Client: The target is a peptidyl-prolyl cis-trans isomerase, with this sequence: MRRLAFVASIIGAIMSMDTSGAAAADPENTLYMDLASGRVVIDLRPDLAPKHVARIKELTREGFYNGVVFHRVIEGFMAQTGDPTGTGRGGSGQKIDAEFSNTNYGRGTVGMARSQSPNSGDSQFFICFKDCSFLNGQYTVWAQVSEGMELVDGIKRGEPPSDPDQIVKMQVAADAK

The starting minibinder has this sequence: SLRELLMEFFKELLGGSGDDDEDFEEISSKDIINQIKKMNEKQLYNMRETFKDPFEEFLKKLQ

Modelled complex:
């Protein structure tokens, strides 16, 4: 089967409108989280959590998140990842002080996992499937999913899932070609 | 009461490793339970709806 007609049909009127991987509006503050199912686009919020954003970008650029599984995914709640060991006990070894805000946790809001100490966030994070407003003021919000939330919806559930999904590649958009 | 049931539900849902596991990075059941204690009725019903299916399964276990 050939798609040659597809190429011809986009030359004229709308070619400039459908450029997959088009430059992000703010590429230094955009993450691409590639799942096997496709690309999730995450808008960083350095205005809310500058230290968290800086650290996440640093870890991303080191390849820290590549191949990391979603080890704790609770139906109707959130998908959690960012531990290279996949156990929930691991991280980068560098803790980040809390950057709590009054930002509401909604669908696609990205927050930082932590132990009981507020200043214990490391590299693990979670993405809310739905309203997580009961977390407001208790966990640092550092980003928001802006595209591909339906791909996040498809992440296998479990604690841990029996065959967990993984971050195939995490990339700051400014670094993408 | 809905408040008490939600508190027990989240203890079961989030307390799988136990409250004493300081190395486990998670969303703490203790913090969520403390929030539930402070919620008004609208917030409690919103929380019930957010977790509708697993909460209903939890209620069946209490039977």
């Amino acid at each position: 089967m050939r798609r040659l007609a597809f190429v011809a049909s986009i030359i004229g009127a709308i070619m400039s409108m459908d450029t997959s991987g088009a430059a992000a509006a703010d590429p230094e503050n955009t993450l691409y989280m590639d799942l096997a199912s496709g690309r999730v686009v995450i808008d960083l919020r350095p205005d809310l959590a500058p230290k968290h954003v800086a650290r996440i970008k640093e870890l991303t650029r080191e390849g820290f998140y590549n191949g990391v599984v979603f080890h704790r995914v609770i139906e109707g709640f959130m998908a959690q990842t960012g531990d290279p060991t996949g156990t929930g006990r691991g991280g980068s070894g560098q803790k980040i002080d809390a950057e709590f805000s009054n930002t509401n946790y909604g669908r696609g809001t990205v927050g930082m996992a932590r132990s009981q100490s507020p200043n214990s966030g490391d590299s693990q994070f979670f993405i809310c499937f739905k309203d997580c407003s009961f977390l407001n003021g208790q966990y640092t919000v550092w980003a928001q999913v802006s595209e591909g939330m339906e791909l996040v919806d498809g992440i296998k559930r479990g604690e841990p899932p029996s065959d967990p999904d993984q971050i195939v590649k995490m990339q700051v958009a400014a670094d993408a070609k | 009461s809905l408040r008490e049931l939600l508190m027990e539900f989240f203890k079961e849902l989030l307390g799988g490793s136990g409250d004493d596991d300081e190395d486990f990075e998670e969303i703490s059941s203790k913090d969520i339970i403390n929030q539930i204690k402070k919620m008004n009725e609208k917030q409690l019903y919103n929380m019930r709806e957010t977790f509708k299916d697993p909460f209903e399964e939890f209620l069946k276990k209490l039977q």

Consultant: Every structure and binding outcome here is computed from a model, and none is measured.

Client: Does F51M in the binder weaken or strengthen binding to the target?

Consultant: Neither; predicted binding is about steady. Position 51 lies in the binder's third helix, and with either phenylalanine or methionine there the binder has no reliable placement on the target, so there are no contacts to compare. The starting design remains the parent, the one on which further changes are made.

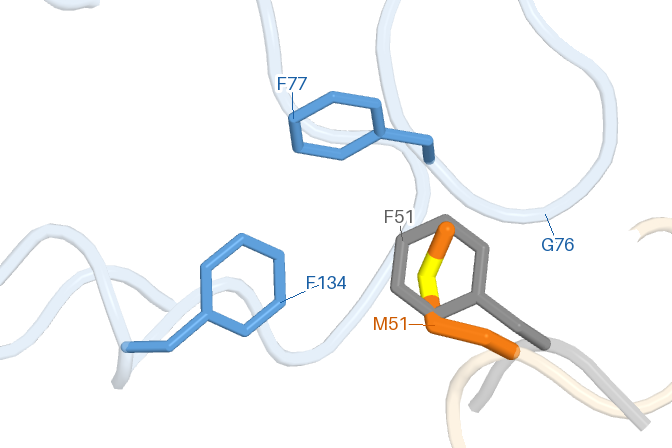
F51M near target Gly76, Phe77 and Phe134, with the old side chain in gray, the new one in orange and target residues in blue. Only one of the repeated predictions is pictured each time, with dashes for its possible hydrogen bonds; the text counts only contacts that most of the models share.

Client: Does the variant with E22P and P54K bind less or more avidly than the parent?

Consultant: More avidly, by prediction, and it becomes the parent. The binder now takes a definite position. Its loop residue Pro22 hydrogen-bonds through the backbone to target Ser115, and its Lys54, in helix 3, rests against target Glu75. Adding a proline may stiffen the loop and removing one may steady the helix, but their contributions can't be separated.

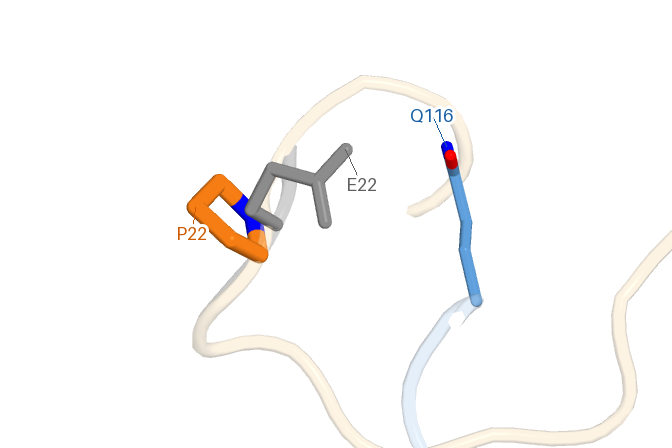
E22P beside target Gln116.

Client: What's the likely effect of L14R, D21S and F24H together?

Consultant: Likely a large loss in binding, so the parent stays. In the parent, Leu14 of helix 1 lies against target Phe77, while in the loop Asp21 forms a salt bridge with target Arg89 and Phe24 leans on target Gly88 and Arg89. The variant can't be placed reliably. Putting a charge at a hydrophobic contact and removing an ion pair could both contribute.

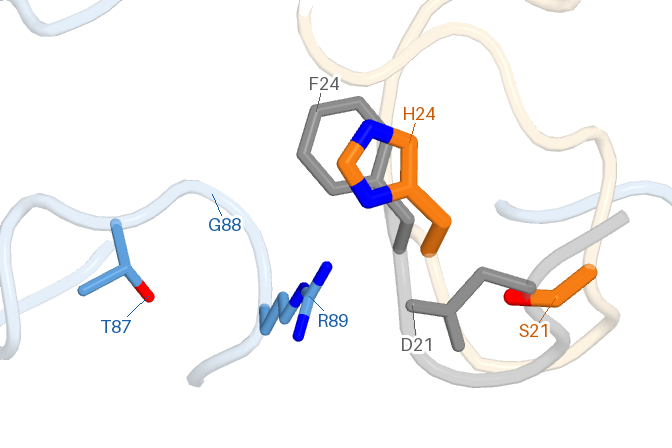
F24H and D21S with target Thr87, Gly88 and Arg89.

Client: Explain whether the L13P variant gains or loses affinity.

Consultant: It loses a great deal of predicted affinity and is dropped. Binder Leu13 touches target Ile74, whereas the proline variant has no dependable binding position. Proline lacks the amide hydrogen that a helix needs, so it probably distorts helix 1 as well as removing a hydrophobic contact.

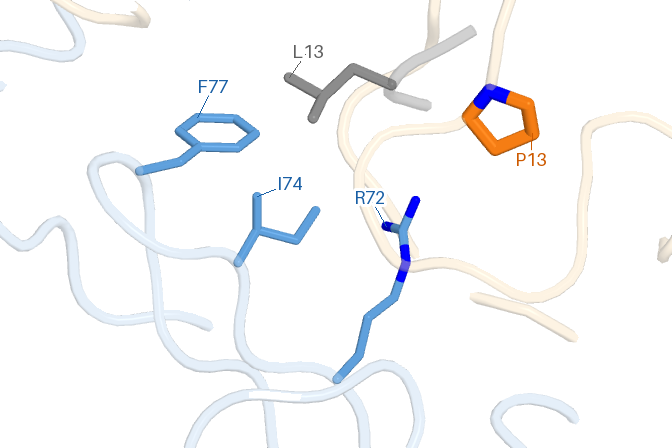
L13P laid onto the parent's pose, near target Arg72, Ile74 and Phe77.

Client: Rate D21L with K54R as a modification to binding.

Consultant: Harmful, most likely, and neither is kept. The parent pairs Asp21 with target Arg89 and sets Lys54 against target Glu75, but the variant's placement is uncertain. Arginine preserves the positive charge while leucine can't form a salt bridge, which makes D21L the more natural suspect, though it isn't tested alone.

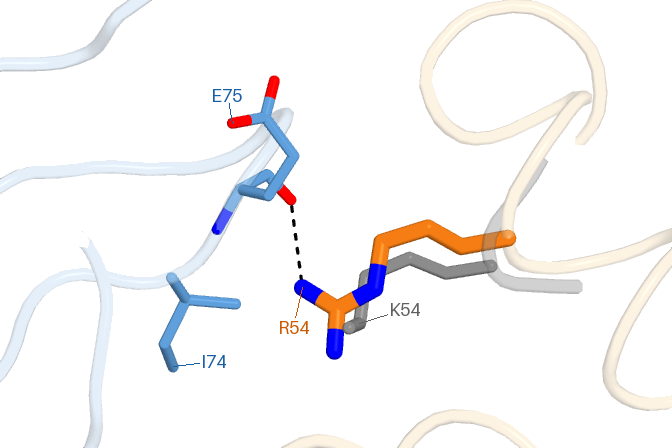
K54R beside target Ile74 and Glu75.

Client: Gain, loss or no change from F10Q and I27S?

Consultant: A large predicted loss, so the parent stands. Binder Phe10, in helix 1, contacts target Phe134. Binder Ile27, in the loop, sits in a pocket formed by target Phe77, Met78, Phe126, Leu135 and Tyr139. With both made polar, no convincing complex emerges, plausibly because these greasy surfaces offer little in return for stripping water from polar groups.

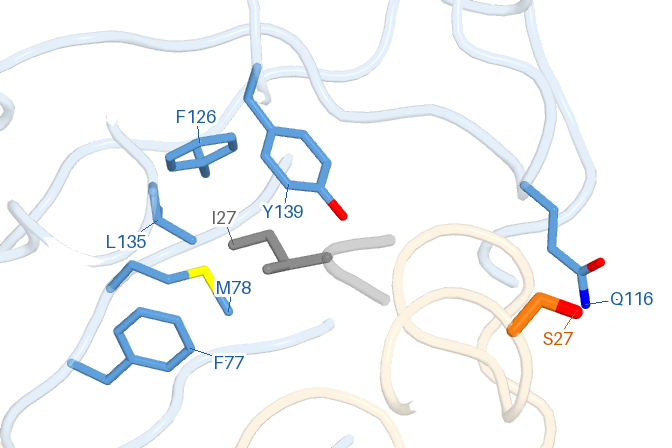
I27S laid onto the parent's pose, among target Phe77, Met78, Phe126, Leu135 and Tyr139.

Client: On the current parent, does F51M weaken or strengthen binding?

Consultant: Neither; modelled binding stays about level, and the parent keeps Phe51. That ring touches target Phe77 and Phe134, while methionine reaches only Phe134. Elsewhere, binder Gln35 gains a hydrogen bond to target Gln138. A flexible hydrophobic side chain seems an adequate substitute here.

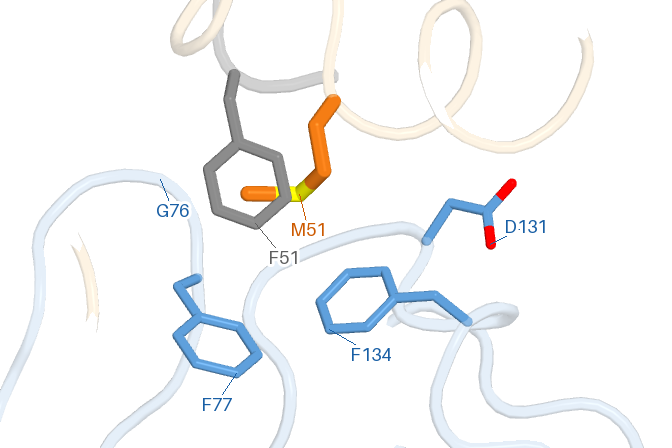
F51M with target Gly76, Phe77, Asp131 and Phe134.

Client: Does the variant with E26A and I32L bind less or more avidly?

Consultant: Less avidly, in the prediction, and it is set aside. The parent's loop residue Glu26 has a salt bridge to target Arg72 and a main-chain hydrogen bond with target Arg114. Its Ile32, in helix 2, meets target Phe134 and Leu135. The variant has no trustworthy placement, so it is unclear whether the trimmed side chain or leucine's different branching matters more.

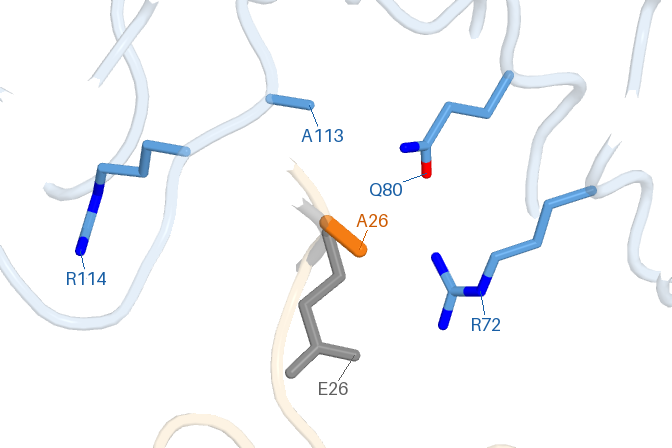
E26A near target Arg72, Gln80, Ala113 and Arg114.

Client: What's the likely effect of S28R?

Consultant: Likely a gain in binding, and it is carried forward. This binder loop position keeps its backbone hydrogen bond to target Tyr139, and the longer arginine reaches target Gln116. Binder Asp31 gains a backbone hydrogen bond to target Gln138 and contact with Tyr139, while binder Asp19 loses its bond to Gln116. The added contacts apparently outweigh having the like charge of target Arg114 nearby.

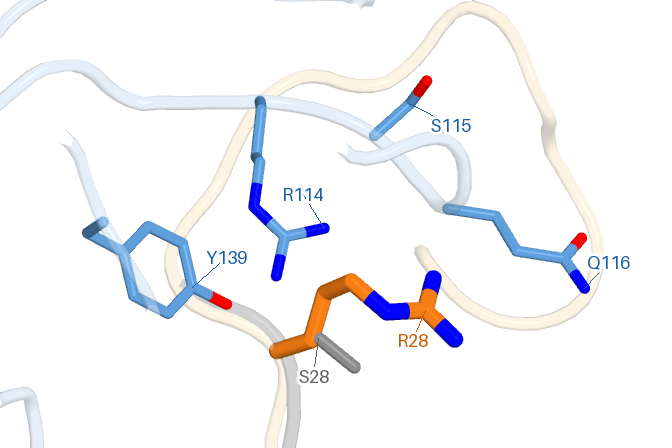
S28R with target Arg114, Ser115, Gln116 and Tyr139.

Client: Explain whether I27Y gains or loses affinity compared with the parent.

Consultant: It is expected to lose affinity heavily, so Ile27 stays. Isoleucine fits the target's hydrophobic pocket around Met78 and Phe126, but with tyrosine the binder finds no settled position. The rigid ring and its hydroxyl are probably too much for that space.

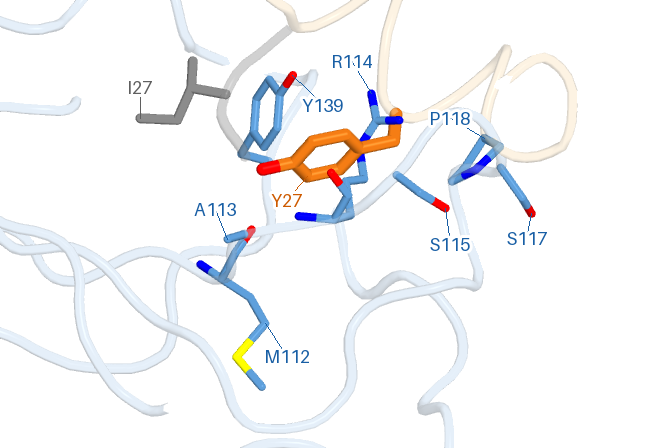
I27Y laid onto the parent's pose, near target Met112, Ala113, Arg114, Ser115 and Tyr139.

Client: How would you rate I27E?

Consultant: Very harmful, most likely, and it is not kept. Isoleucine's pocket contacts again give way to an uncertain placement. Glutamate is much nearer to isoleucine in size, so the likelier problem here is the cost of burying a charge among nonpolar side chains.

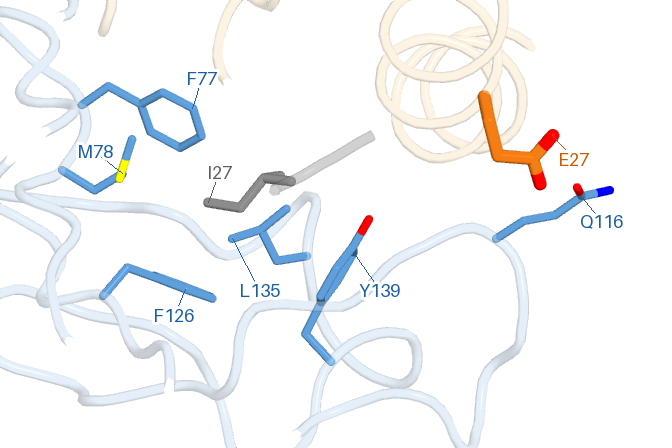
I27E laid onto the parent's pose, among target Phe77, Met78, Phe126, Leu135 and Tyr139.

Client: Gain, loss or no change from L13I, L14I and I27V?

Consultant: A predicted loss, leaving the parent in place. Binder Val27 stays in the pocket but no longer reaches target Met78. In the binder's first helix, Ile13 only grazes target Ile74, where leucine sat firmly, and position 14 trades a backbone hydrogen bond to target Arg72 for contact with Phe77. Binder Ile32 also picks up Phe77. These conservative changes may loosen the fit overall.

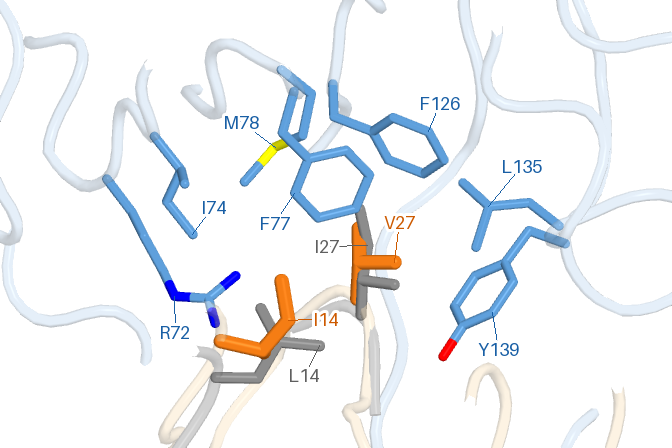
I27V and L14I with target Arg72, Ile74, Phe77, Met78 and Phe126.

Client: Does E26R weaken or strengthen binding?

Consultant: It strengthens predicted binding and joins the parent. The main-chain hydrogen bond between binder position 26 and target Arg114 persists, and the new arginine lies close to target Arg72, another positive charge. That would ordinarily be unfavorable, so the contacts don't explain this gain.

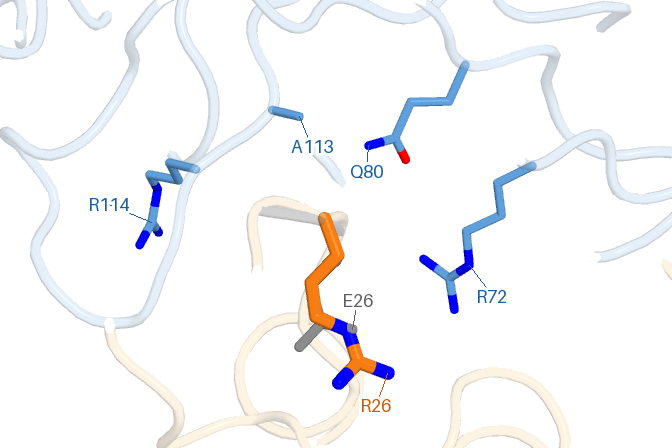
E26R beside target Arg72, Gln80, Ala113 and Arg114.

Client: With D21Y and R26H, is binding less or more avid?

Consultant: Far less avid, as modelled, so both are discarded. Binder Tyr21 has no lasting target contact, where aspartate paired with target Arg89. Binder His26 keeps the main-chain bond with target Arg114. The binder's Ser17 gains a hydrogen bond to target Arg72 as its Leu14 loses one, and its Met39 leaves target Phe134. The missing salt bridge may matter, but so may the loss of Arg26.

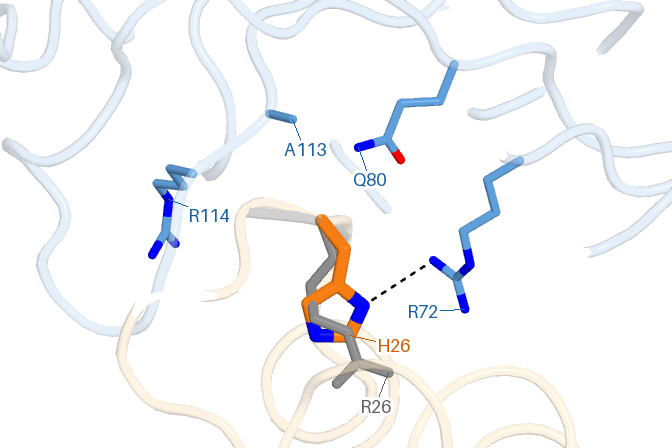
R26H beside target Arg72, Gln80, Ala113 and Arg114.

Client: What's the likely effect of F24E with E25P?

Consultant: Likely a gain in binding, and this variant becomes the parent. Binder Glu24 touches target Gly88 and Arg89 as phenylalanine did. Binder Pro25 keeps a backbone hydrogen bond to target Gln80 and contact with Arg114, and now also nestles against Ala113 and Gln124. It gives up glutamate's main-chain bond with target Gly88 and salt bridge with Lys95, but escapes the like charge of Asp122.

Nearby, binder Pro22 shifts its hydrogen bond from target Ser115 to Gln116, and binder Arg26 settles against target Arg72. The binder's Asp21 loses its salt bridge and its Leu14 a hydrogen bond. A stiffer, closer-fitting loop may be worth more than the polar contacts lost.

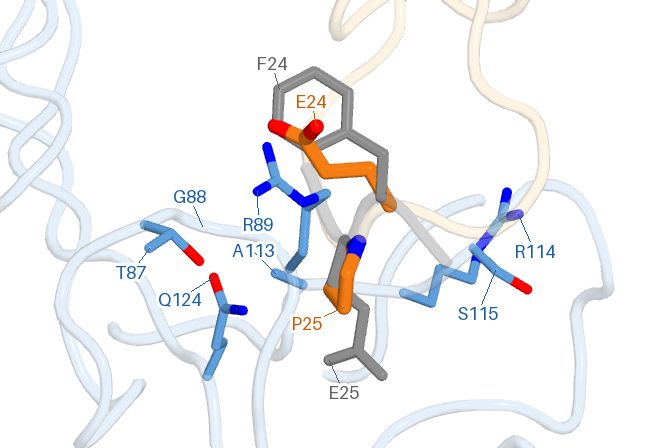
E25P and F24E with target Gly88, Arg89, Ala113, Arg114 and Gln124.

Client: Explain whether the variant with L14Y, I27V and R28H gains or loses affinity.

Consultant: It loses computed affinity and goes no further. Binder Tyr14 adds target Arg72 to its Phe77 contact, and binder His28 keeps arginine's hydrogen bonds while also touching target Ser115. However, binder Val27 again falls short of target Met78. Binder Ile32 exchanges target Leu135 for Phe77, and binder Lys54 leaves target Glu75. An underfilled pocket would fit both valine variants, though neither isolates that change.

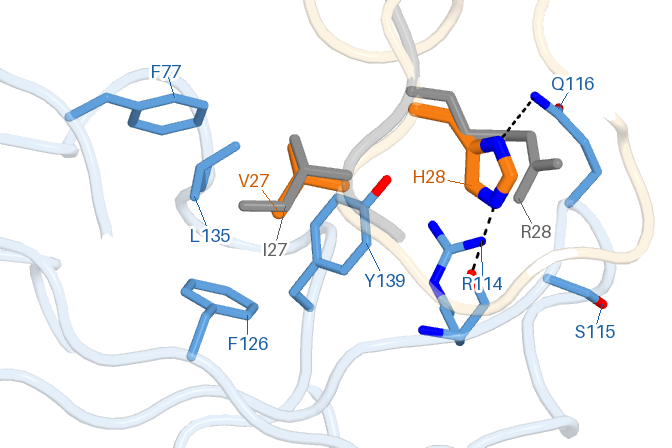
I27V and R28H with target Phe77, Arg114, Gln116, Phe126 and Tyr139.

Client: Rate the combination of F10Y, P22K and I32F.

Consultant: Very harmful, most likely, so the parent is unchanged. Binder Tyr10 still meets target Phe134, binder Lys22 keeps proline's contacts with target Gln116, and binder Phe32 extends beyond target Phe134 and Leu135 to Gln138 and Tyr139. Elsewhere the binder's Leu13, Arg28 and Asp31 lose links to target Ile74, Gln116 and Gln138 respectively, while its Leu14 regains a bond to Arg72. Crowding or a floppier loop is possible, but the contacts don't clearly account for so large a drop.

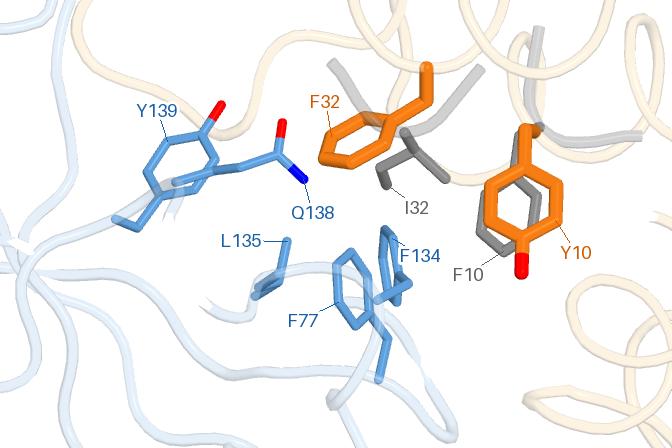
I32F and F10Y with target Phe77, Phe134, Leu135, Gln138 and Tyr139.

Client: Gain, loss or no change from N34K, Q35N and M47T?

Consultant: A predicted gain, and all three are carried forward. In the binder's second helix, Gln35 simply rested on target Gln138. The shorter Asn35 hydrogen-bonds to it and to the backbone of target Phe134 and Asn136. Binder Lys34 just brushes Gln138, where asparagine had no stable contact, and binder Thr47, in helix 3, keeps methionine's contact with Phe134. Binder Leu13 leaves target Ile74, and binder Asp31 now touches Gln138 without its hydrogen bond. Asn35's new bonds are a plausible cause, but it isn't tested alone.

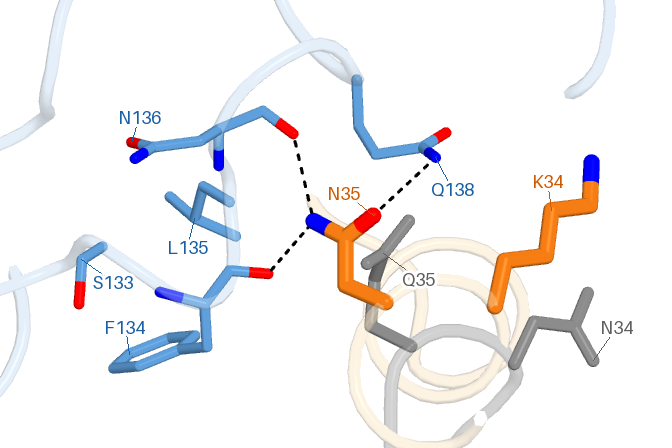
Q35N and N34K with target Ser133, Phe134, Leu135, Asn136 and Gln138.

Client: Do F10R, D23E and R28S weaken or strengthen binding?

Consultant: They weaken predicted binding greatly and are not kept. Binder Arg10 loses phenylalanine's hold on target Phe134. Binder Ser28 keeps the backbone bond to target Tyr139 but lacks arginine's hydrogen bond to the Arg114 backbone and its contacts with Ser115 and Gln116. Binder loop position 23 only skims Ser115 either way. Other contacts rearrange, with some gained, while the binder's Phe51 and Lys54 part from target Phe77 and Glu75. The result is consistent with the earlier benefit of S28R, and losing Phe10 may add to the damage.

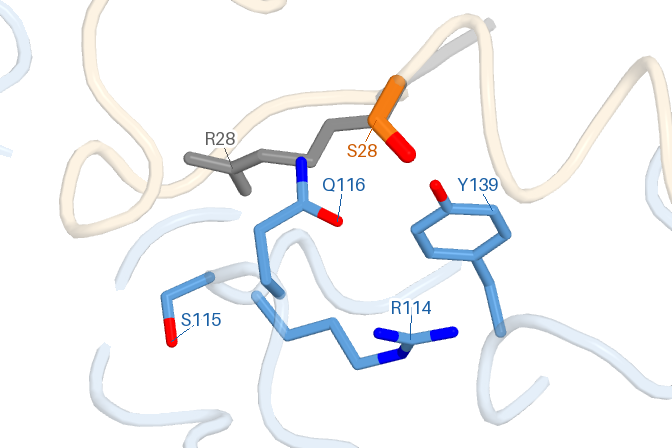
R28S with target Arg114, Ser115, Gln116 and Tyr139.

Client: Which design comes out best overall?

Consultant: The one carrying E22P, F24E, E25P, E26R, S28R, N34K, Q35N, M47T and P54K. It is predicted to bind far better than the start, with a confidently modelled interface. Its sequence is: SLRELLMEFFKELLGGSGDDDPDEPRIRSKDIIKNIKKMNEKQLYNTRETFKDKFEEFLKKLQ

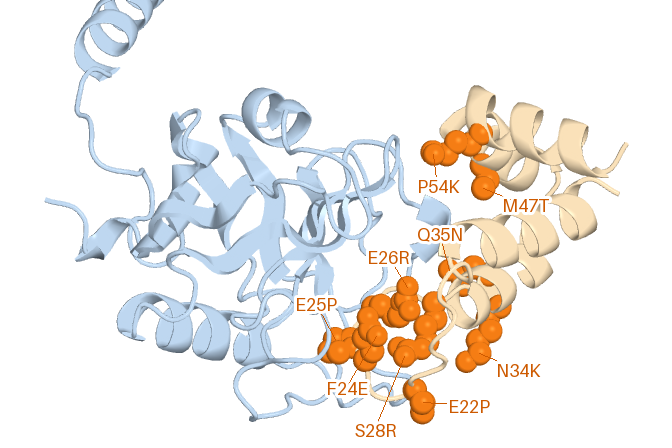
The whole final complex, with the target in pale blue, the binder in pale orange and side chains that differ from the start as orange spheres.

Client: What does this target want from a binder?

Consultant: The predictions favor a loop that places isoleucine, here Ile27, in the pocket of target Phe77, Met78, Phe126, Leu135 and Tyr139. Around it, they favor backbone hydrogen bonds to target Gln80, Arg114, Gln116 and Tyr139, with prolines at binder positions 22 and 25 and arginines at 26 and 28. Only the arginines show their benefit as single changes.

They also favor hydrophobic cover for target Phe77 and Phe134, supplied by binder Phe10, Leu14, Ile32 and Phe51, with methionine tolerated at 51. Short polar side chains complete the interface: binder Asp21 and Asp31 pair with target Arg89 and Arg114, and binder Asn35 bonds to the target's backbone.

The clearest things to avoid are tyrosine or glutamate at binder position 27 and proline at 13 in the first helix. Variants that shrink Ile27, replace Asp21 or Ile32, or make positions 10 or 14 more polar are also predicted to bind worse, though that evidence comes from combined changes.